The target is an Hsp20/alpha crystallin family protein from Thioalkalivibrio sp., with the sequence: MEHELIRLTRRLALTRRDRLLPTRWLPPADLYETPNGWLLKLEMAGVAPETISVQVFGRWITVQGQRRDTLLTEGHTCYSMEIVYCTFKRTFELPTDLERAHVSSEYDLGMLLVTITPETTQP

The starting binder is a nanobody, numbered sequentially rather than by an antibody scheme: QVQLQESGGGTVQPGGSLKLSCSAAPESISSIYAMGWFRQAPGQEREFVAGILFSDDDTYYADSVKGRFTISRDNAMNAVYLQMNSVKAEDTAVYYCAAGRKLRVGGGYRFNYYWGQGTQVTVSS

Folding the sequences together gives this model.
């Protein structure tokens, strides 16, 4: 194998890395109105479950969490790096105040499912 | 029980400014994740005005006050402020301080407010 070809390939890979180092990420999300309230779904693969926080104030729902790179890379050569590891916050506005709302969540397979049930309101 | 004390209400001319304050007792601050302001004009339902999250001091505003009102807090004084600028007649209302608390209920959380007693703001020429 040509020594010069290997050297050139390494230089090109290292040069491309500077453009591929984004510093923040926002999980994609779907929001549904349901018969009993609201359902929020976020795609957040790799987020540590213990860092997930869901808070409600006024008409606002805020989801926070942290995704950390836990891979040990000693002895590895990086050719491409696109996955962002950061803390994130997403905020959603609903059309009504959420005082006394019940909120529960389930995190499985990298998906967060947040169920928001307002205290009994007249239909 | 969280005790909230509001102050700073009064009469102000259209286009003028007013600053509202709300403080919470120190022993209750650890259970609160947010504070903010609501208002209620006669014959209307109470509406959200502004809020601030304690985790990162991020702020939220009703569209009707965005750009005119500013919420801030002083962690050392356990106080939240509403700076009201360019006030309009439609801002006339009783302003209530609110503190957000979440309680673990049935595998999730219930989000409640503690309420202040209210302070009157009147915009008149």
């Amino acid at each position: 194998m040509e020594h010069e070809l290997i050297r050139l390939t390494r230089r090109l890979a290292l040069t491309r890395r500077d453009r591929l180092l984004p510093t923040r990420w926002l999980p994609p999300a779907d929001l549904y109105e349901t018969p009993n309230g609201w359902l929020l779904k976020l795609e957040m693969a790799g987020v540590a479950p213990e860092t997930i926080s869901v808070q409600v104030f006024g008409r606002w729902i805020t989801v926070q969490g942290q995704r950390r790179d836990t891979l040990l890379t000693e002895g590895h050569t990086c050719y491409s790096m696109e996955i962002v590891y950061c803390t994130f916050k997403r905020t959603f506005e609903l059309p009504t105040d959420l005082e006394r709302a019940h909120v529960s969540s389930e995190y499985d397979l990298g998906m967060l499912l947040v169920t928001i049930t307002p205290e009994t309101t007249q239909p | 029980q969280v005790q909230l004390q509001e102050s700073g209400g009064g009469t102000v001319q259209p286009g003028g400014s007013l600053k509202l304050s709300c403080s919470a007792a120190p022993e209750s601050i650890s259970s609160i994740y947010a504070m903010g302001w609501f208002r209620q004009a006669p014959g209307q339902e109470r509406e959200f005005v502004a809020g601030i999250l304690f985790s990162d001091d991020d702020t939220y505003y009703a569209d009707s006050v965005k750009g005119r009102f500013t919420i801030s807090r002083d962690n050392a004084m356990n106080a939240v402020y509403l700076q009201m600028n360019s006030v309009k007649a439609e801002d006339t209302a009783v302003y209530y301080c609110a503190a957000g608390r979440k309680l673990r209920v049935g595998g999730g959380y219930r989000f409640n407010y503690y309420w202040g007693q209210g302070t009157q703001v009147t915009v008149s020429s």

The site spans target strand residues Ser53 to Phe57, Trp60, Thr62, Gln64, Lys89, Thr91 and Arg100 to Ser104, together with loop residues Gly58 and Asp97 to Glu99. Every structure and every verdict on binding here comes from computation, not experiment. Each candidate carries mutations in the nanobody and is compared with its parent, the best design up to that point.

## Candidate 1: positions 109 and 111

Mutating Tyr109 to Ser and Phe111 to Tyr, both in CDR3, is predicted to weaken binding, though with some uncertainty. Ser109 keeps the backbone hydrogen bond to target Val103. Tyr111 still lies against target Gln55, Val56 and Val103, but its backbone bonds only to Ala101, whereas phenylalanine also reaches Arg100. Neither mutation can be singled out from this pair. The starting design remains the parent.

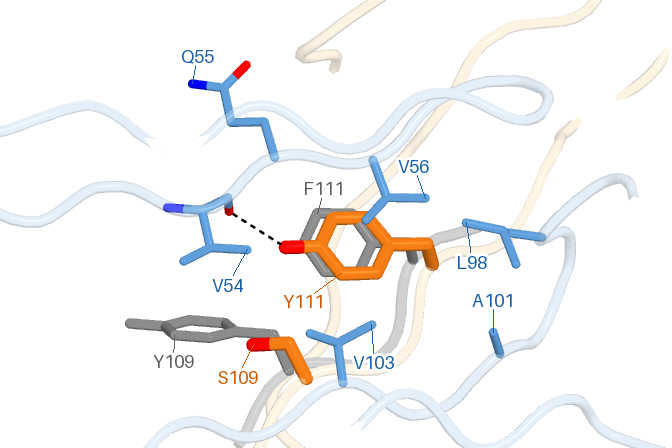
Tyr109 to Ser and Phe111 to Tyr near target Val56, Ala101 and Val103, with old side chains gray, new ones orange and target residues blue. Only one of the repeated predictions is pictured each time, with dashes for its possible hydrogen bonds; the description keeps to bonds found in a majority of the models.

## Candidate 2: positions 98 and 113

Ala98 to Phe with Tyr113 to Ile is predicted to destabilize the complex greatly. In the parent's CDR3, Ala98 only grazes target Phe57, while Tyr113 rests against target Phe57, Asp97 and Glu99 and hydrogen bonds to Asp97 and the Gly58 backbone. The candidate has no reliable modelled placement. Crowding at 98 and the missing hydroxyl at 113 are both plausible causes, and both mutations are dropped.

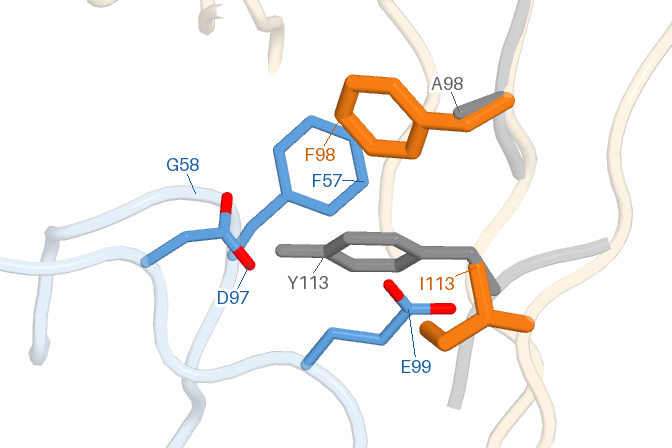
Ala98 to Phe and Tyr113 to Ile, laid onto the parent's pose beside target Phe57, Gly58, Asp97 and Glu99.

## Candidate 3: position 109

Tyr109 to Ser alone is predicted to weaken binding. Its backbone bond to target Val103 survives, so the local contacts do not explain the result. Farther away, nanobody Tyr33 loses its hold on target Val56, while new contacts include a hydrogen bond from nanobody Ser55 to target Gln64. The large ring may help to position CDR3, and it is retained.

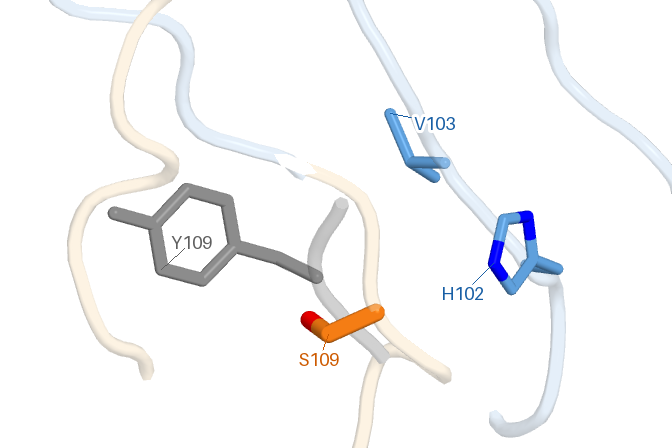
Tyr109 to Ser beside target His102 and Val103.

## Candidate 4: position 100

Changing Gly100 to Phe in CDR3 is predicted to weaken binding severely. The glycine sits just within reach of target Phe57, and the mutant cannot be placed on the target with any certainty. There may be no room for a ring here, or the loop may need glycine's backbone freedom. The parent stands.

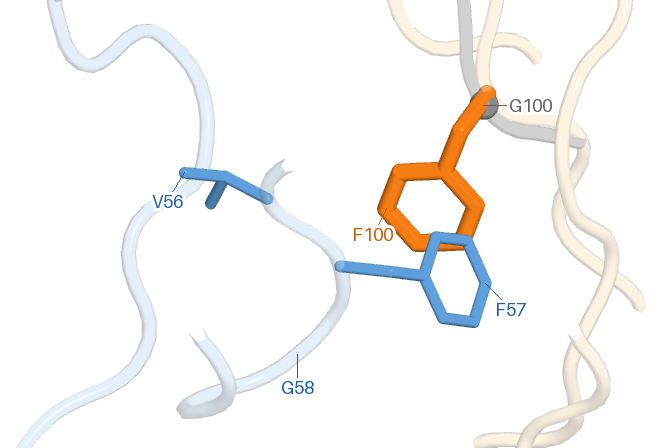
Gly100 to Phe, overlaid on the parent's pose near target Val56, Phe57 and Gly58.

## Candidate 5: positions 36 and 113

With Gly36 to Glu and Tyr113 to Phe, the complex is predicted to be strongly destabilized. Gly36, in CDR1, makes only marginal contact with target Phe57, so glutamate would bring bulk and charge toward an apolar ring. Phe113 lacks the hydroxyl available for bonding to target Asp97 and Gly58. No dependable binding geometry emerges to distinguish these explanations, and neither mutation is kept.

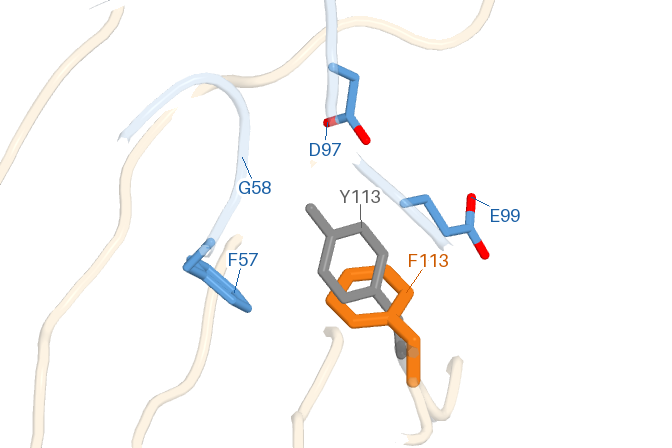
Tyr113 to Phe, superposed on the parent's pose with target Phe57, Gly58, Asp97 and Glu99.

## Candidate 6: position 111

Phe111 to Trp is predicted to cause a large loss of binding strength. The parent's ring fits against target Gln55, Val56 and Val103 while its backbone pairs with Arg100 and Ala101. With tryptophan, the arrangement of the complex is unresolved. The larger indole is probably too bulky for this space, and phenylalanine stays.

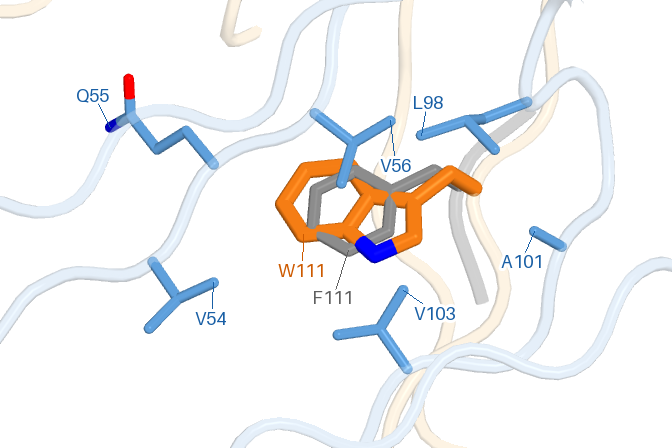
Phe111 to Trp among target Gln55, Val56, Ala101 and Val103.

## Candidate 7: positions 33 and 113

Combining Tyr33 to Lys with Tyr113 to Phe is predicted to destabilize the complex severely. Tyr33, in CDR1, covers target Gln55, Val56 and Phe57 and hydrogen bonds to the Val56 backbone. Lysine replaces that flat surface with a flexible, charged chain, while position 113 again loses its hydroxyl. The model gives no trustworthy geometry, and the effect of Lys33 cannot be separated out. Both tyrosines remain.

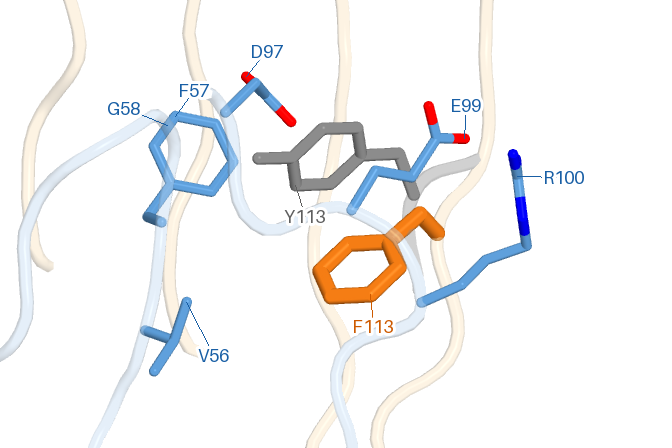
Tyr113 to Phe, placed on the parent's pose near target Phe57, Gly58, Asp97 and Glu99.

## Candidate 8: position 112

Mutating Asn112 to Asp in CDR3 is predicted to stabilize the complex greatly. Asparagine only brushes target Arg100, whereas aspartate settles against it. The two side chains are almost the same size, so the added negative charge is the likely cause. It complements the arginine, although no salt bridge is modelled, and may offset the positive charge of nanobody Arg110 nearby. This candidate becomes the parent.

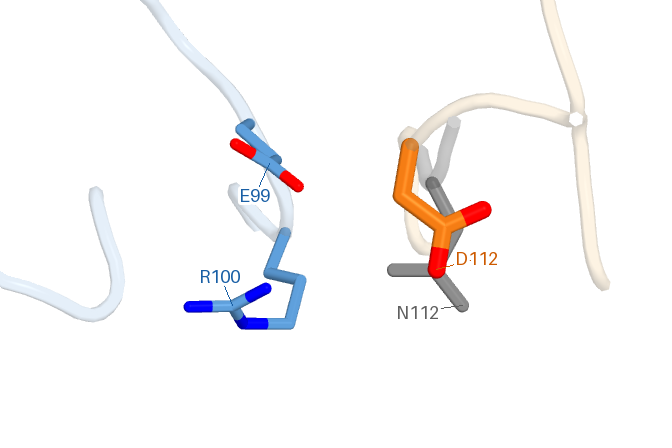
Asn112 to Asp beside target Glu99 and Arg100.

## Candidate 9: position 111

Phe111 to Met leaves predicted binding essentially unchanged. Methionine keeps the contact with target Val56 and exchanges those with Gln55 and Val103 for Arg100 and Ala101, while its backbone bonds only to Ala101. Nanobody Tyr109 takes up contact with target Val103. A flexible apolar chain can apparently substitute for the ring, but it offers no advantage and is not adopted.

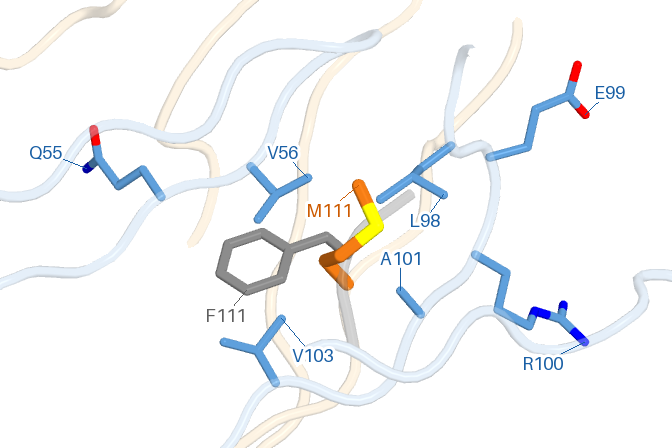
Phe111 to Met with target Val56, Arg100, Ala101 and Val103.

## Candidate 10: position 111

Phe111 to Tyr, now on its own, is predicted to destabilize the complex. Tyrosine preserves the backbone pairing with target Arg100 and Ala101 and the contacts with Val56 and Val103. It adds a hydrogen bond to the target Val54 backbone but loses contact with Gln55. The new bond may not repay the cost of burying a hydroxyl. Together with the methionine and tryptophan results, this suggests an apolar space of limited size, and Phe111 is kept.

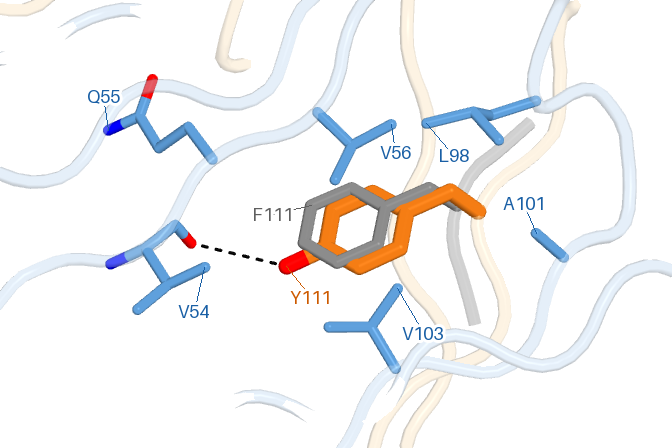
Phe111 to Tyr near target Val54, Gln55, Val56 and Val103.

## Candidate 11: position 102

Replacing Lys102 with Asp in CDR3 is predicted to weaken binding sharply. Like lysine, aspartate hydrogen bonds to the target Val54 backbone, and it adds a bond to target Ser53. Its neighbors shift, however: nanobody Leu103 and Val105 gain contacts, while Phe111 loses target Gln55 and Val103. The short, acidic side chain may draw the loop into a less favorable position. The mutation is discarded.

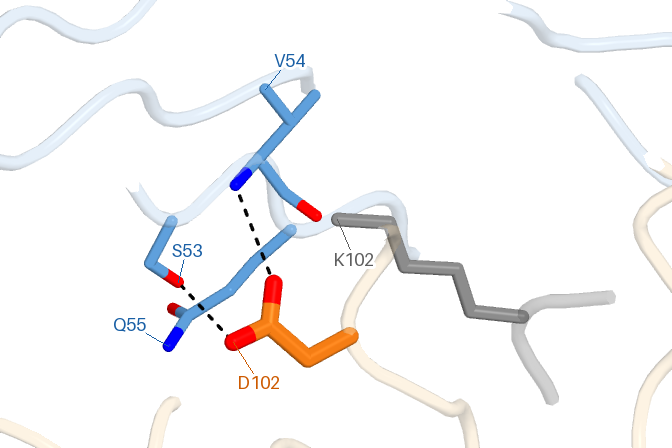
Lys102 to Asp beside target Ser53, Val54 and Gln55, with the parent laid onto the new pose.

## Candidate 12: positions 53 and 107

Leu53 to Phe together with Gly107 to Ser is predicted to strengthen binding. In CDR2, Leu53 touches only target Thr62, whereas phenylalanine also reaches Val56 and Phe57. Nanobody framework residue Phe38 now meets target Phe57 as well. In CDR3, Ser107 remains at the fringe of target Ser104, much as glycine does. Fuller apolar packing is a plausible explanation, but neither mutation is tested alone. Both pass into the new parent.

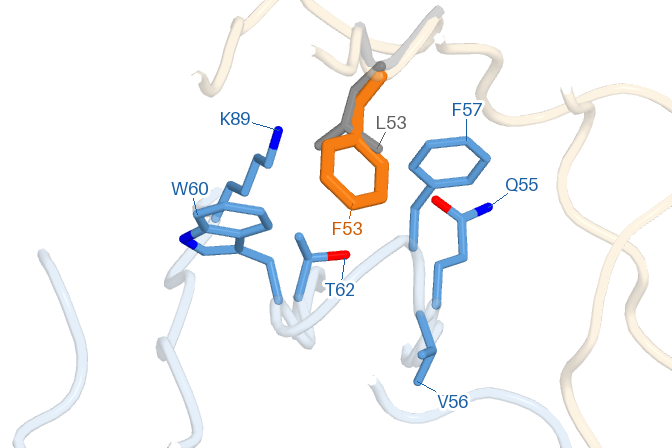
Leu53 to Phe facing target Val56, Phe57 and Thr62.

## Candidate 13: position 113

For Tyr113 to Gly, the prediction is a greatly destabilized complex. The ring's contacts with target Phe57 and Glu99 vanish, as do the hydrogen bonds to Asp97 and the Gly58 backbone. Glycine forms a backbone bond with target Glu99 instead, and nanobody Ala98 closes on target Phe57. These seem poor substitutes, particularly as nanobody Val105 and Phe111 lose backbone bonds to target His102 and Arg100, respectively. The parent is unchanged.

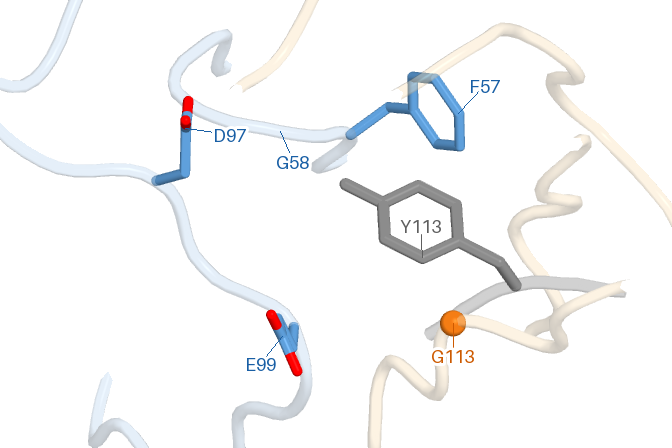
Tyr113 to Gly beside target Phe57, Gly58, Asp97 and Glu99.

## Candidate 14: position 113

Tyr113 to Phe, made singly, is predicted to weaken binding greatly. The ring still lies against target Phe57 and Glu99 and also meets Gly58 and Leu98, but the hydrogen bonds to Asp97 and Gly58 are gone. Nanobody Ser55 also loses its bond to target Gln64. Since only the hydroxyl is removed, its bonds appear to anchor this part of the interface, consistent with every other replacement at 113. Tyrosine is retained.

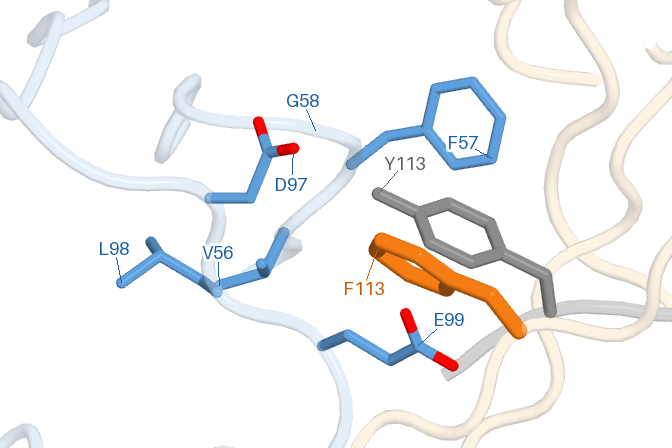
Tyr113 to Phe with target Phe57, Gly58, Asp97, Leu98 and Glu99.

## Candidate 15: position 34

Mutating Ala34 to Leu in CDR1 is predicted to destabilize the complex markedly. Both side chains contact target Phe57, so the added bulk gains no new partner. Meanwhile, nanobody Tyr113 loses its bond to target Asp97, and nanobody Ser55 its bond to target Gln64. Leucine may act as a wedge that displaces the surrounding contacts. Alanine stays.

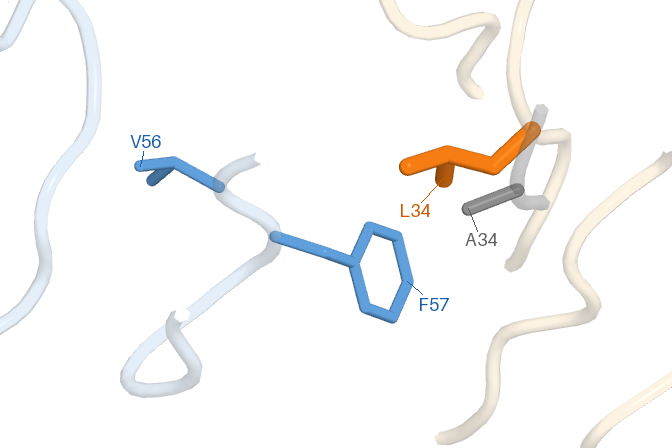
Ala34 to Leu against target Val56 and Phe57.

## Candidate 16: positions 102 and 110

Lys102 to Val with Arg110 to Tyr, both in CDR3, is predicted neither to strengthen nor to weaken binding appreciably. Valine gives up the bond to the target Val54 backbone, which nanobody Tyr109 now makes. Tyr110 removes a positive charge from beside target Arg100 and rests against target His102, which nanobody Val105 releases. Gains and losses may cancel. Lysine is therefore dispensable at 102, at least in this pairing, but the parent is kept.

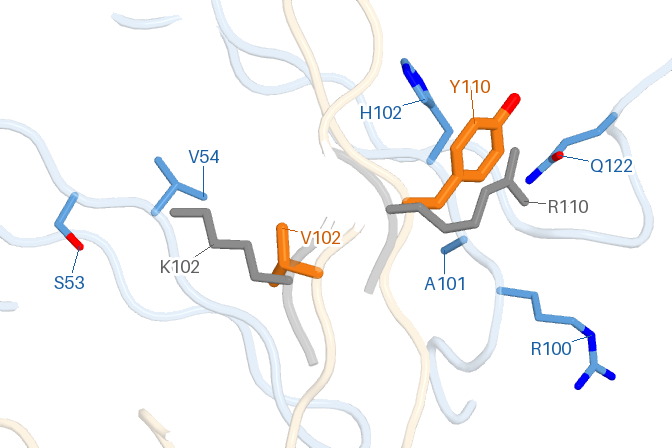
Lys102 to Val and Arg110 to Tyr near target Val54, Arg100 and His102.

## The resulting design

The best design overall is candidate 12, which carries Leu53 to Phe, Gly107 to Ser and Asn112 to Asp. It is predicted to bind far more strongly than the starting nanobody, through a confidently modelled interface.

Its sequence is: QVQLQESGGGTVQPGGSLKLSCSAAPESISSIYAMGWFRQAPGQEREFVAGIFFSDDDTYYADSVKGRFTISRDNAMNAVYLQMNSVKAEDTAVYYCAAGRKLRVGSGYRFDYYWGQGTQVTVSS

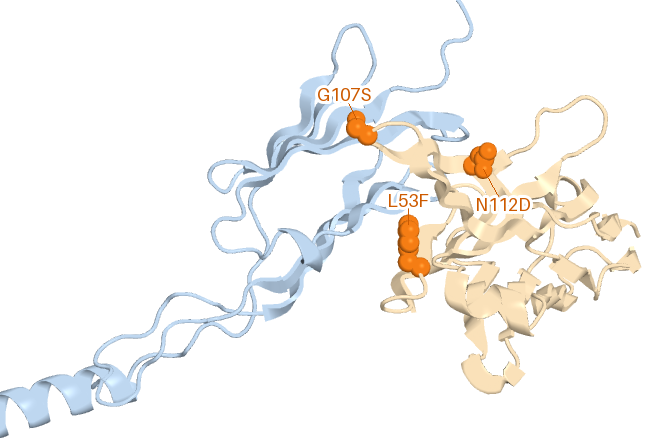
The final complex, with the target pale blue, the binder pale orange and the side chains that differ from the start as orange spheres.

The predictions favor a close, largely aromatic enclosure of target Val56 and Phe57. Nanobody Tyr33, Phe38, Phe48 and Phe53 contribute to it, although only position 53 is mutated to good effect, and only alongside Ser107. Small residues are preferred close to target Phe57. Enlarging nanobody Ala34 or Gly100 is strongly disfavored, and the same may hold for Gly36 and Ala98, which are changed only in pairs.

In CDR3, the predictions favor tyrosine at 113, for its hydrogen bonds to target Asp97 and Gly58, and aspartate at 112, beside target Arg100. Position 111 suits phenylalanine or methionine, but not tyrosine or tryptophan. Tyrosine is preferred to serine at 109, and aspartate is best avoided at 102. The salt bridges from nanobody Asp56 and Asp58 to target Lys89 are present in both the starting and final designs but remain untested.